# Designing a minibinder against a spider DEK C-terminal domain protein

The starting design is a helical minibinder of 93 residues. Its target is a DEK C-terminal domain-containing protein from Larinioides sclopetarius, possibly just one domain of it.

Target sequence: MAFLGRSKKVDLQCLAEELGETVTKDMKVVDLKKKILGSTEYEEEFVKELLERIVNEREEEIKRQNELETMFYGSDDVIVCSAIC

Starting design: MDPELRELWIRFEENYERGKDRVRRRPNASPEEKAKLERFLEVIAELNEGRFLRHLRRLRARGASRREIRRQRRRVRRRLREYRREGLRLIYQ

Structure prediction before any mutation:
Amino acid sequence: MAFLGRSKKVDLQCLAEELGETVTKDMKVVDLKKKILGSTEYEEEFVKELLERIVNEREEEIKRQNELETMFYGSDDVIVCSAIC
Amino acid sequence: MDPELRELWIRFEENYERGKDRVRRRPNASPEEKAKLERFLEVIAELNEGRFLRHLRRLRARGASRREIRRQRRRVRRRLREYRREGLRLIYQ
């Protein structure tokens, strides 16, 4: 519960989806938290571990995207990097 | 097949073709450039794999059988091995 209060919206969206909940673009953070806490799959320890994995994966993806951008700095391949990302 | 999974598969193959096209445009790459091309292809593979595995977890949460998820995971891993092998062949041919 408190651990959800520090979470970014993008991570809460992913968490709700991985718990099997339907997520829409117009859902606010409070709606996402309600969906997560009301999920039949909700168990605090499980959800904490799942959230940690979600955050780590997002951070790793950002690292890879930044690496691609560095590889193509000022080159014709900017279009390739954008399409991949 | 799940429509979202099909779309991810299509996007994976498009990204693979973009990577391959970059390698083809560098037929006389120096050893340093070849190392950069290798890393470029590997980063694409890592991004695609992460996205597939994340989607498979969502499918499992929505009721997809464990057998189906394992089958899809094996298929993705096989395709990534093929892509990596083909990429090296193109760089060092």

The binder's second helix lies along a helical stretch of the target. Binder F40, V43 and L47 cover target L68 and its neighbors, while binder R39, E46, R51, R54 and R57 form salt bridges. The first helix reaches the target's tail, around D77 to I84.

Nothing here is measured in a lab: the structures are predicted, and each outcome is judged by computation. Every change is made to the binder, and each trial builds on, and is compared with, the best design so far.

## Trial 1

Problem: What does R26->Y + R58->N do to predicted affinity for the target?

Solution: It lowers it sharply. Binder R26, in a loop, only grazes target D77, and R58, in the second helix, only grazes target E17. The variant cannot be placed reliably. Losing two positive charges near acidic residues may matter, but such faint contacts hardly explain the drop.

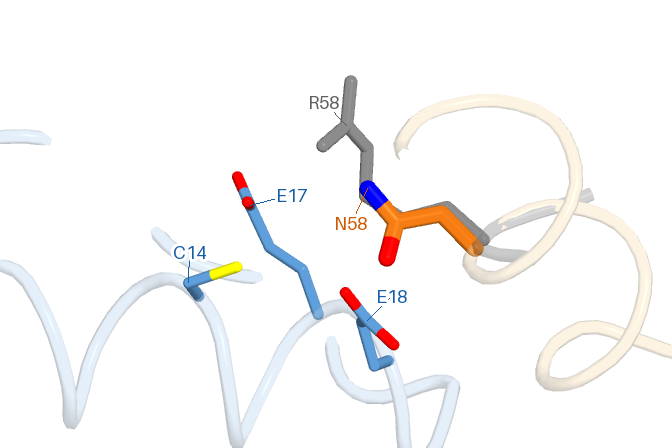
R58->N laid onto the earlier pose near target E17 and E18, with the old side chain gray, the new one orange and target residues blue. These views use one predicted model apiece and draw its polar contacts as dashes; the text goes by what most predictions agree on, which may be fewer bonds.

## Trial 2

Problem: Is F40->M + R58->I a predicted improvement over the best design so far?

Solution: Yes, and both changes are kept. In the second helix, binder M40 holds only target F72, where phenylalanine also reaches L68 and M71. Binder I58 settles against target E17 and E18, perhaps using their carbon stems better than arginine does. Contacts with the target's tail also rearrange, so neither change can take sole credit.

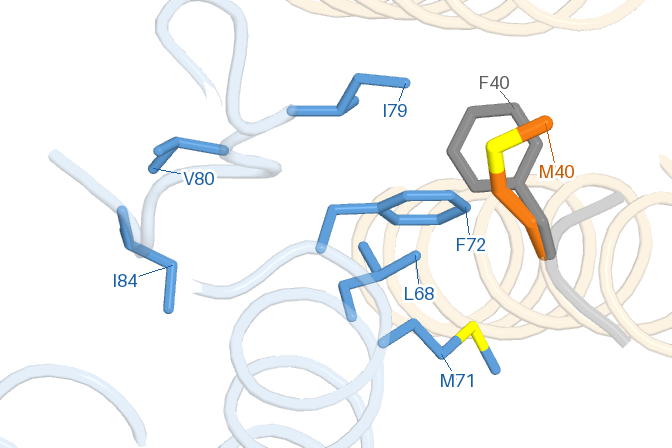
F40->M beside target L68, M71 and F72.

## Trial 3

Problem: Is predicted binding better after R22->N + R57->K, or not?

Solution: No, it is worse. In the first helix, binder N22 still touches target F72 and D77 but loses arginine's hydrogen bonds and its salt bridge to D77. Binder K57 bridges to target E57 but no longer to E18. Arginine's long reach and broad charged tip may suit both sites.

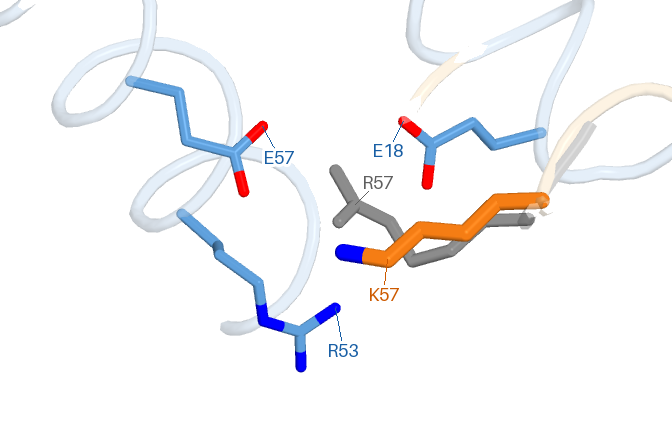
R57->K among target E18, R53 and E57.

## Trial 4

Problem: In which direction does V43->L + L47->I push predicted binding?

Solution: Upward, and the pair is carried forward. In the middle of the second helix, the longer binder L43 adds target E67 to its contacts with R64 and L68. Binder I47 adds target Q65 to E61, R64 and C81. Binder K36 also gains a hold on target M71. Together, the new hydrophobic shapes seem to fit the target helix more closely.

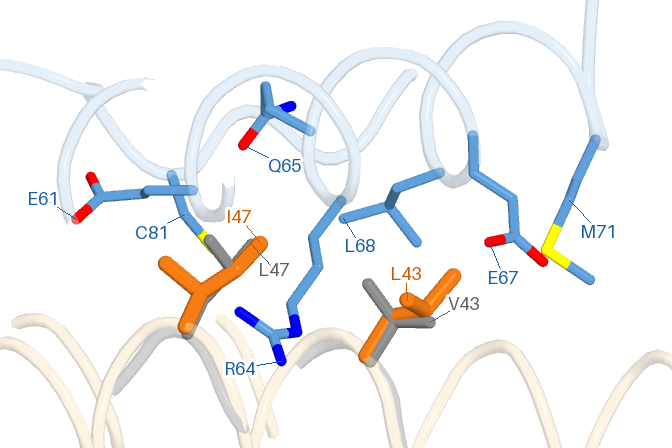
V43->L + L47->I facing target E61, R64, Q65, E67 and L68.

## Trial 5

Problem: Is the M40->R + E46->D variant predicted to bind more tightly or more loosely?

Solution: Far more loosely, with no dependable pose. Binder M40 rests on target L68, M71 and F72, a greasy patch likely to resist a charged arginine. Shortening binder E46 may also strain its salt bridge with target R64.

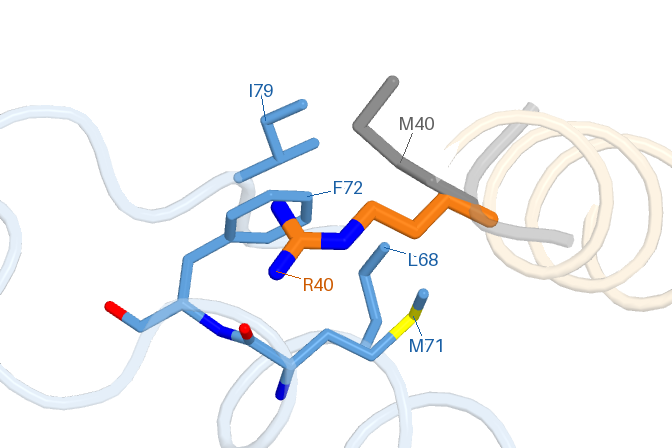
M40->R laid onto the earlier pose beside target L68, M71 and F72.

## Trial 6

Problem: What does N15->D + L43->A do to computed affinity?

Solution: It cuts it heavily, and the placement becomes uncertain. Alanine is probably too small to replace binder L43 against target R64, E67 and L68. Aspartate also brings a charge to binder position 15, in the first helix, where asparagine touches target C81.

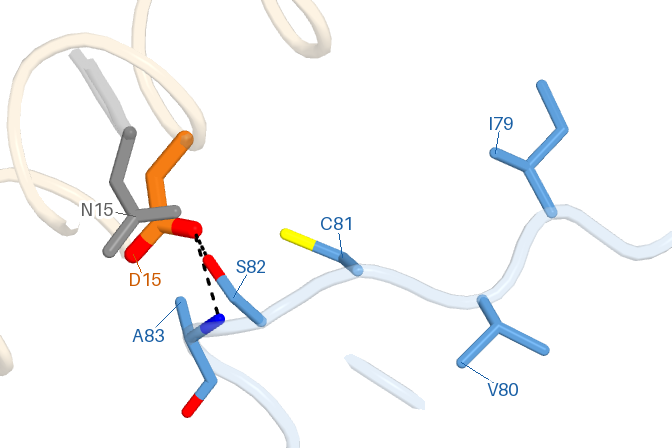
N15->D near target I79, V80 and C81.

## Trial 7

Problem: Is R39->E + L43->K expected to improve on the best design so far?

Solution: No, it is a long step backward, with no trustworthy pose. Binder R39 pairs with target E67, which would likely repel a glutamate. Lysine at binder position 43 would put a positive charge beside target R64 and the nonpolar L68.

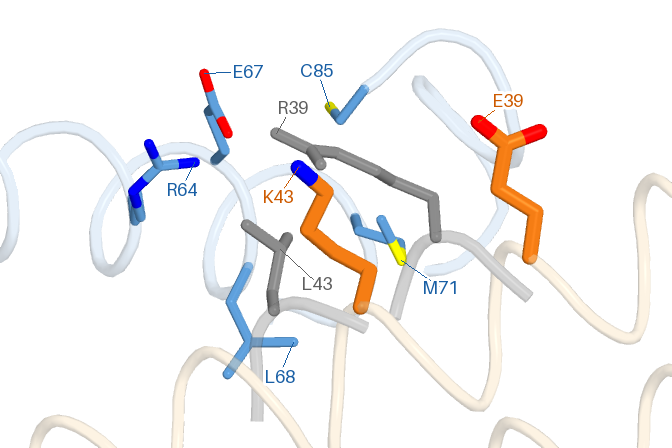
R39->E + L43->K near target R64, E67, L68 and M71.

## Trial 8

Problem: Does modelled binding get better with N15->R + R51->S?

Solution: No, it gets worse. Binder R15 touches target C81 just as asparagine does. Binder R51, however, ties two parts of the target together, with a salt bridge to E61 and hydrogen bonds to the backbone of C81 and S82. The short serine only brushes E61, which plausibly accounts for the loss.

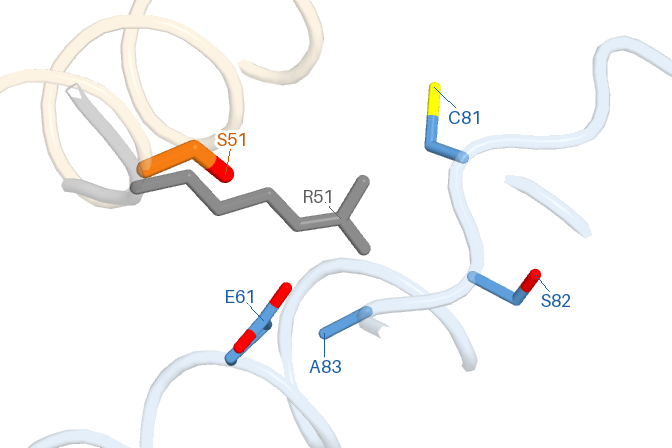
R51->S near target E61, C81 and S82.

## Trial 9

Problem: Which way does K36->L + M40->F move predicted binding?

Solution: Downward. Binder L36, in the second helix, still touches target M71, but its side chain cannot replace lysine's hydrogen bond to that residue's backbone. Binder F40 keeps methionine's partners and adds target I79. The lost bond may outweigh the extra contact, or the rigid ring may fit less well.

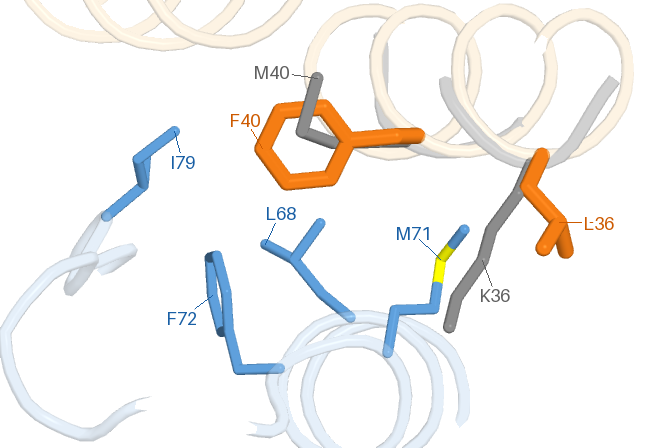
K36->L + M40->F around target L68, M71, F72 and I79.

## Trial 10

Problem: Is R11->Y + R22->F + R25->I expected to give a tighter or a looser binder?

Solution: A much looser one, whose position is unresolved. All three sites lie in the first helix. Binder R11 has no lasting target contact, but R22 and R25 both form salt bridges with target D77. Uncharged replacements cannot supply these, a possible reason for the drop.

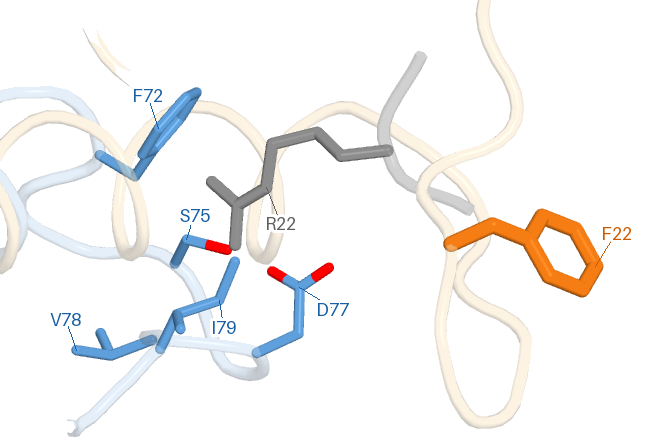
R22->F laid onto the earlier pose near target F72, S75 and D77.

## Trial 11

Problem: How does N15->M + R51->W affect predicted affinity?

Solution: It lowers it. Binder M15 leaves target C81 and just skims V80. Binder W51 hydrogen-bonds to target E61 and touches A83, but lacks the salt bridge and the bonds to the tail's backbone. As with serine, the result suggests that this site favors arginine's charge and hydrogen-bond donors.

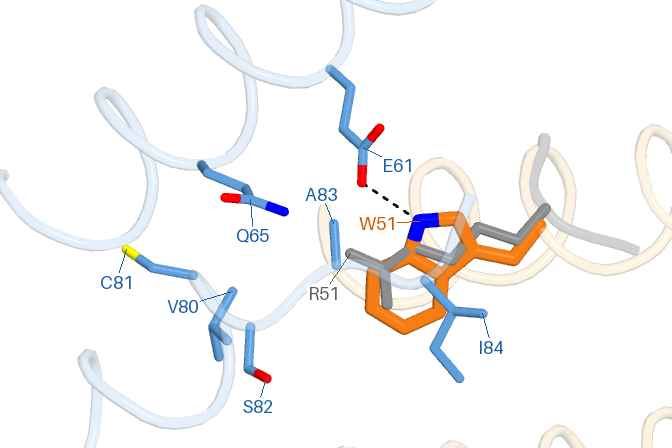
R51->W among target E61, C81, S82 and A83.

## Trial 12

Problem: Does R54->P + I58->L improve predicted binding?

Solution: No, it is a major setback. Binder R54 loses its salt bridge to target E57, and position 58 loses target E17 and E18. The binder shifts, and its K36 and M40 let go of target M71. Proline may distort the second helix, though the leucine's share is unknown.

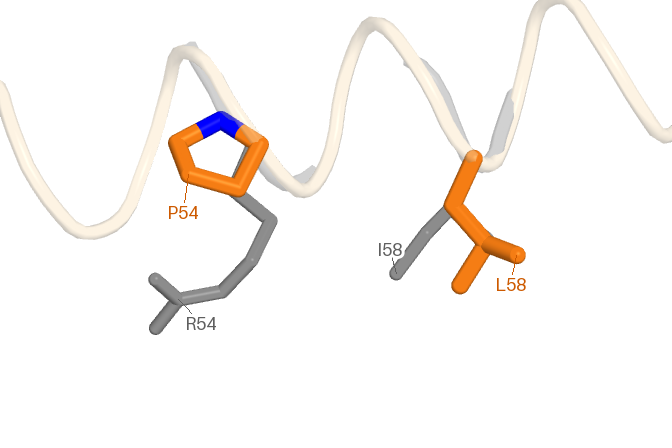
R54->P + I58->L, with the old binder laid onto the new pose and no target residue near enough to draw.

## Trial 13

Problem: After R25->E + N48->W + R62->K, is predicted binding better or not?

Solution: Better, and all three changes are kept. Binder E25 gives up arginine's salt bridge to target D77. In the second helix, W48 only grazes target C81, as asparagine does, and K62 gains a faint touch of target G20 and E21. These contacts do not explain the gain.

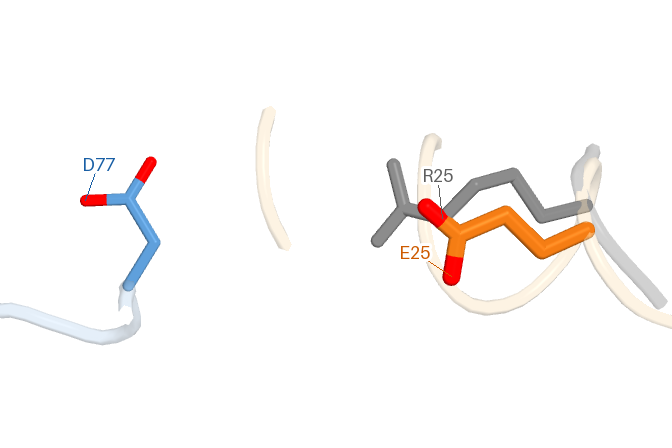
R25->E shown with target D77.

## Trial 14

Problem: In which direction does N15->Q + Q72->D push computed binding?

Solution: Nowhere; it stays about the same, and the changes are not kept. Binder Q15 gains a hydrogen bond to the backbone of target V80 and a contact with C81. Binder position 72, in the third helix, has no stable target contact either way. Added contacts need not bring a predicted gain.

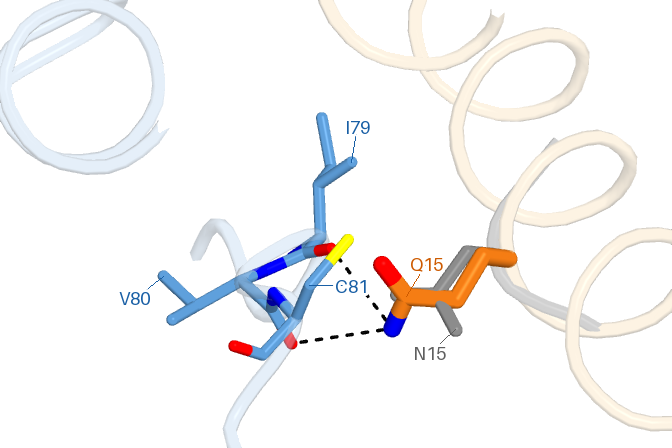
N15->Q beside target I79, V80 and C81.

## Trial 15

Problem: Is the R54->W + I58->M variant a tighter or a looser binder in the prediction?

Solution: Much looser. Binder W54 keeps a contact with target C85 but cannot form the salt bridge to E57. Binder M58 merely skims target E17, where isoleucine rests against both E17 and E18. Either loss could loosen this end of the helix.

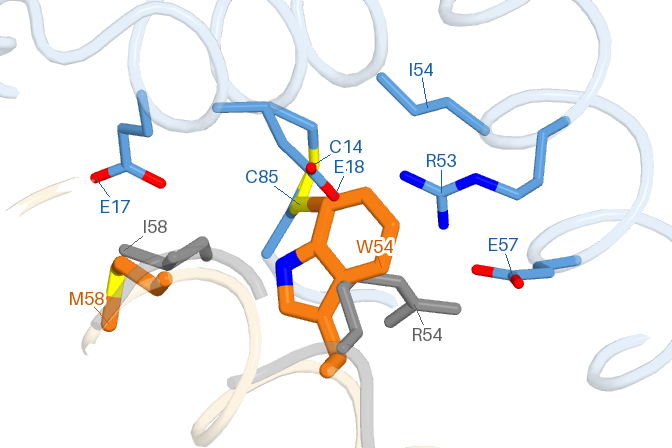
R54->W + I58->M near target E17, E18, E57 and C85.

## Trial 16

Problem: What does R18->Q + E46->D do to expected affinity?

Solution: It reduces it. In the first helix, binder Q18 trades a faint contact with target I79 for a hydrogen bond to S82, and D46 keeps the salt bridge to target R64. Neither looks harmful locally, but binder R51 loses its hold on target C81, which may be the cost.

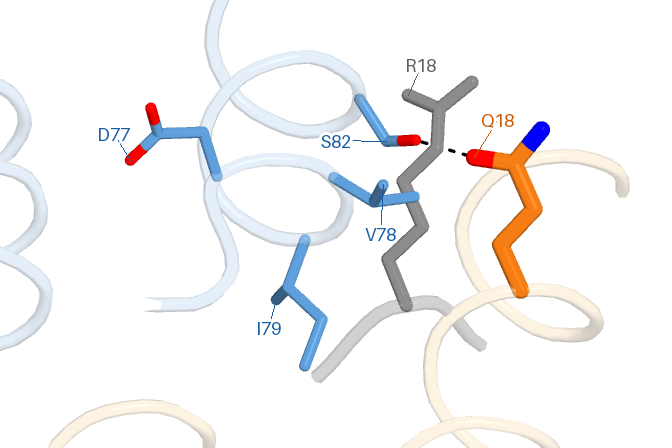
R18->Q near target I79 and S82.

## Trial 17

Problem: Is L43->I + E46->D a predicted improvement?

Solution: No, it falls far behind. Binder I43, branched closer to the backbone than leucine, no longer reaches target M71. The shorter D46 still touches target R64, but this time without a salt bridge, and binder R51 again loses target C81. Small differences in shape and reach seem to matter here.

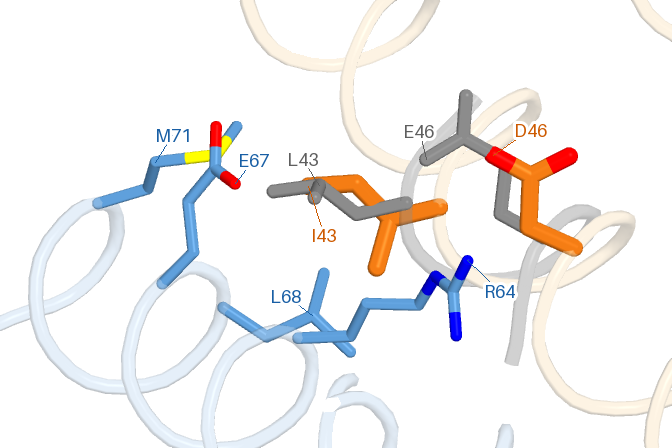
L43->I + E46->D facing target R64, E67, L68 and M71.

## Trial 18

Problem: Is binding predicted to be better after R11->K + R39->F + R51->A?

Solution: No, it is much worse, and no reliable pose emerges. Binder R11 has no persistent contact to lose. Replacing binder R39 and R51, however, removes the groups that pair with target E67 and E61 and bond to the backbone of C81, probably costing two anchors at once.

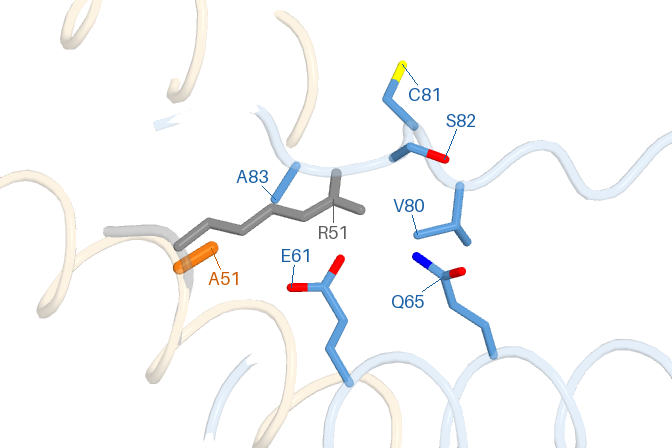
R51->A laid onto the earlier pose near target E61, C81 and S82.

## What the target wants from a binder

The best design overall comes from trial 13 and carries R25->E + F40->M + V43->L + L47->I + N48->W + R58->I + R62->K. It is predicted to bind far better than the start, with a confidently modelled interface.

Final design: MDPELRELWIRFEENYERGKDRVRERPNASPEEKAKLERMLELIAEIWEGRFLRHLRILRAKGASRREIRRQRRRVRRRLREYRREGLRLIYQ

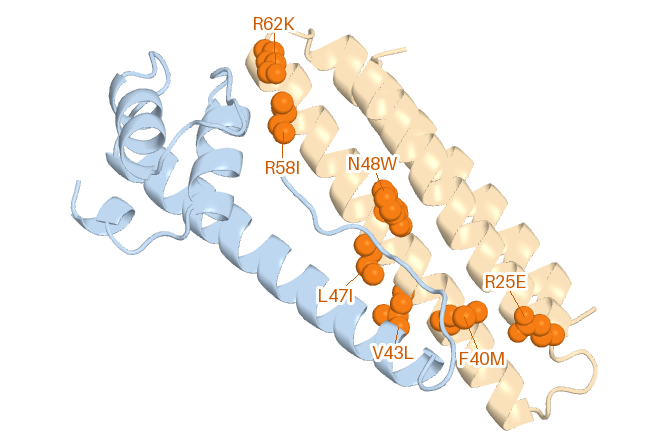
The final complex, with the target pale blue, the binder pale orange and side chains that differ from the start as orange spheres.

The binder's second helix carries the interface. Since every trial combines changes, the preferences at single positions are inferences.

The predictions favor a hydrophobic center: binder M40 against target L68, M71 and F72, binder L43 and I44 against target L68, and binder I47 along target E61, R64 and Q65. Farther along, they favor binder I58 against target E17 and E18.

Around this center they favor long, charged side chains. Binder R39 pairs with target E67, binder E46 with target R64, binder R54 with target E57, and binder R57 with target E18 and E57. Binder R51 links target E61 to the backbone of C81.

The predictions argue against charge at binder positions 40 and 43, alanine or isoleucine at 43, aspartate at 46, proline within this helix, and replacing its salt-bridging arginines.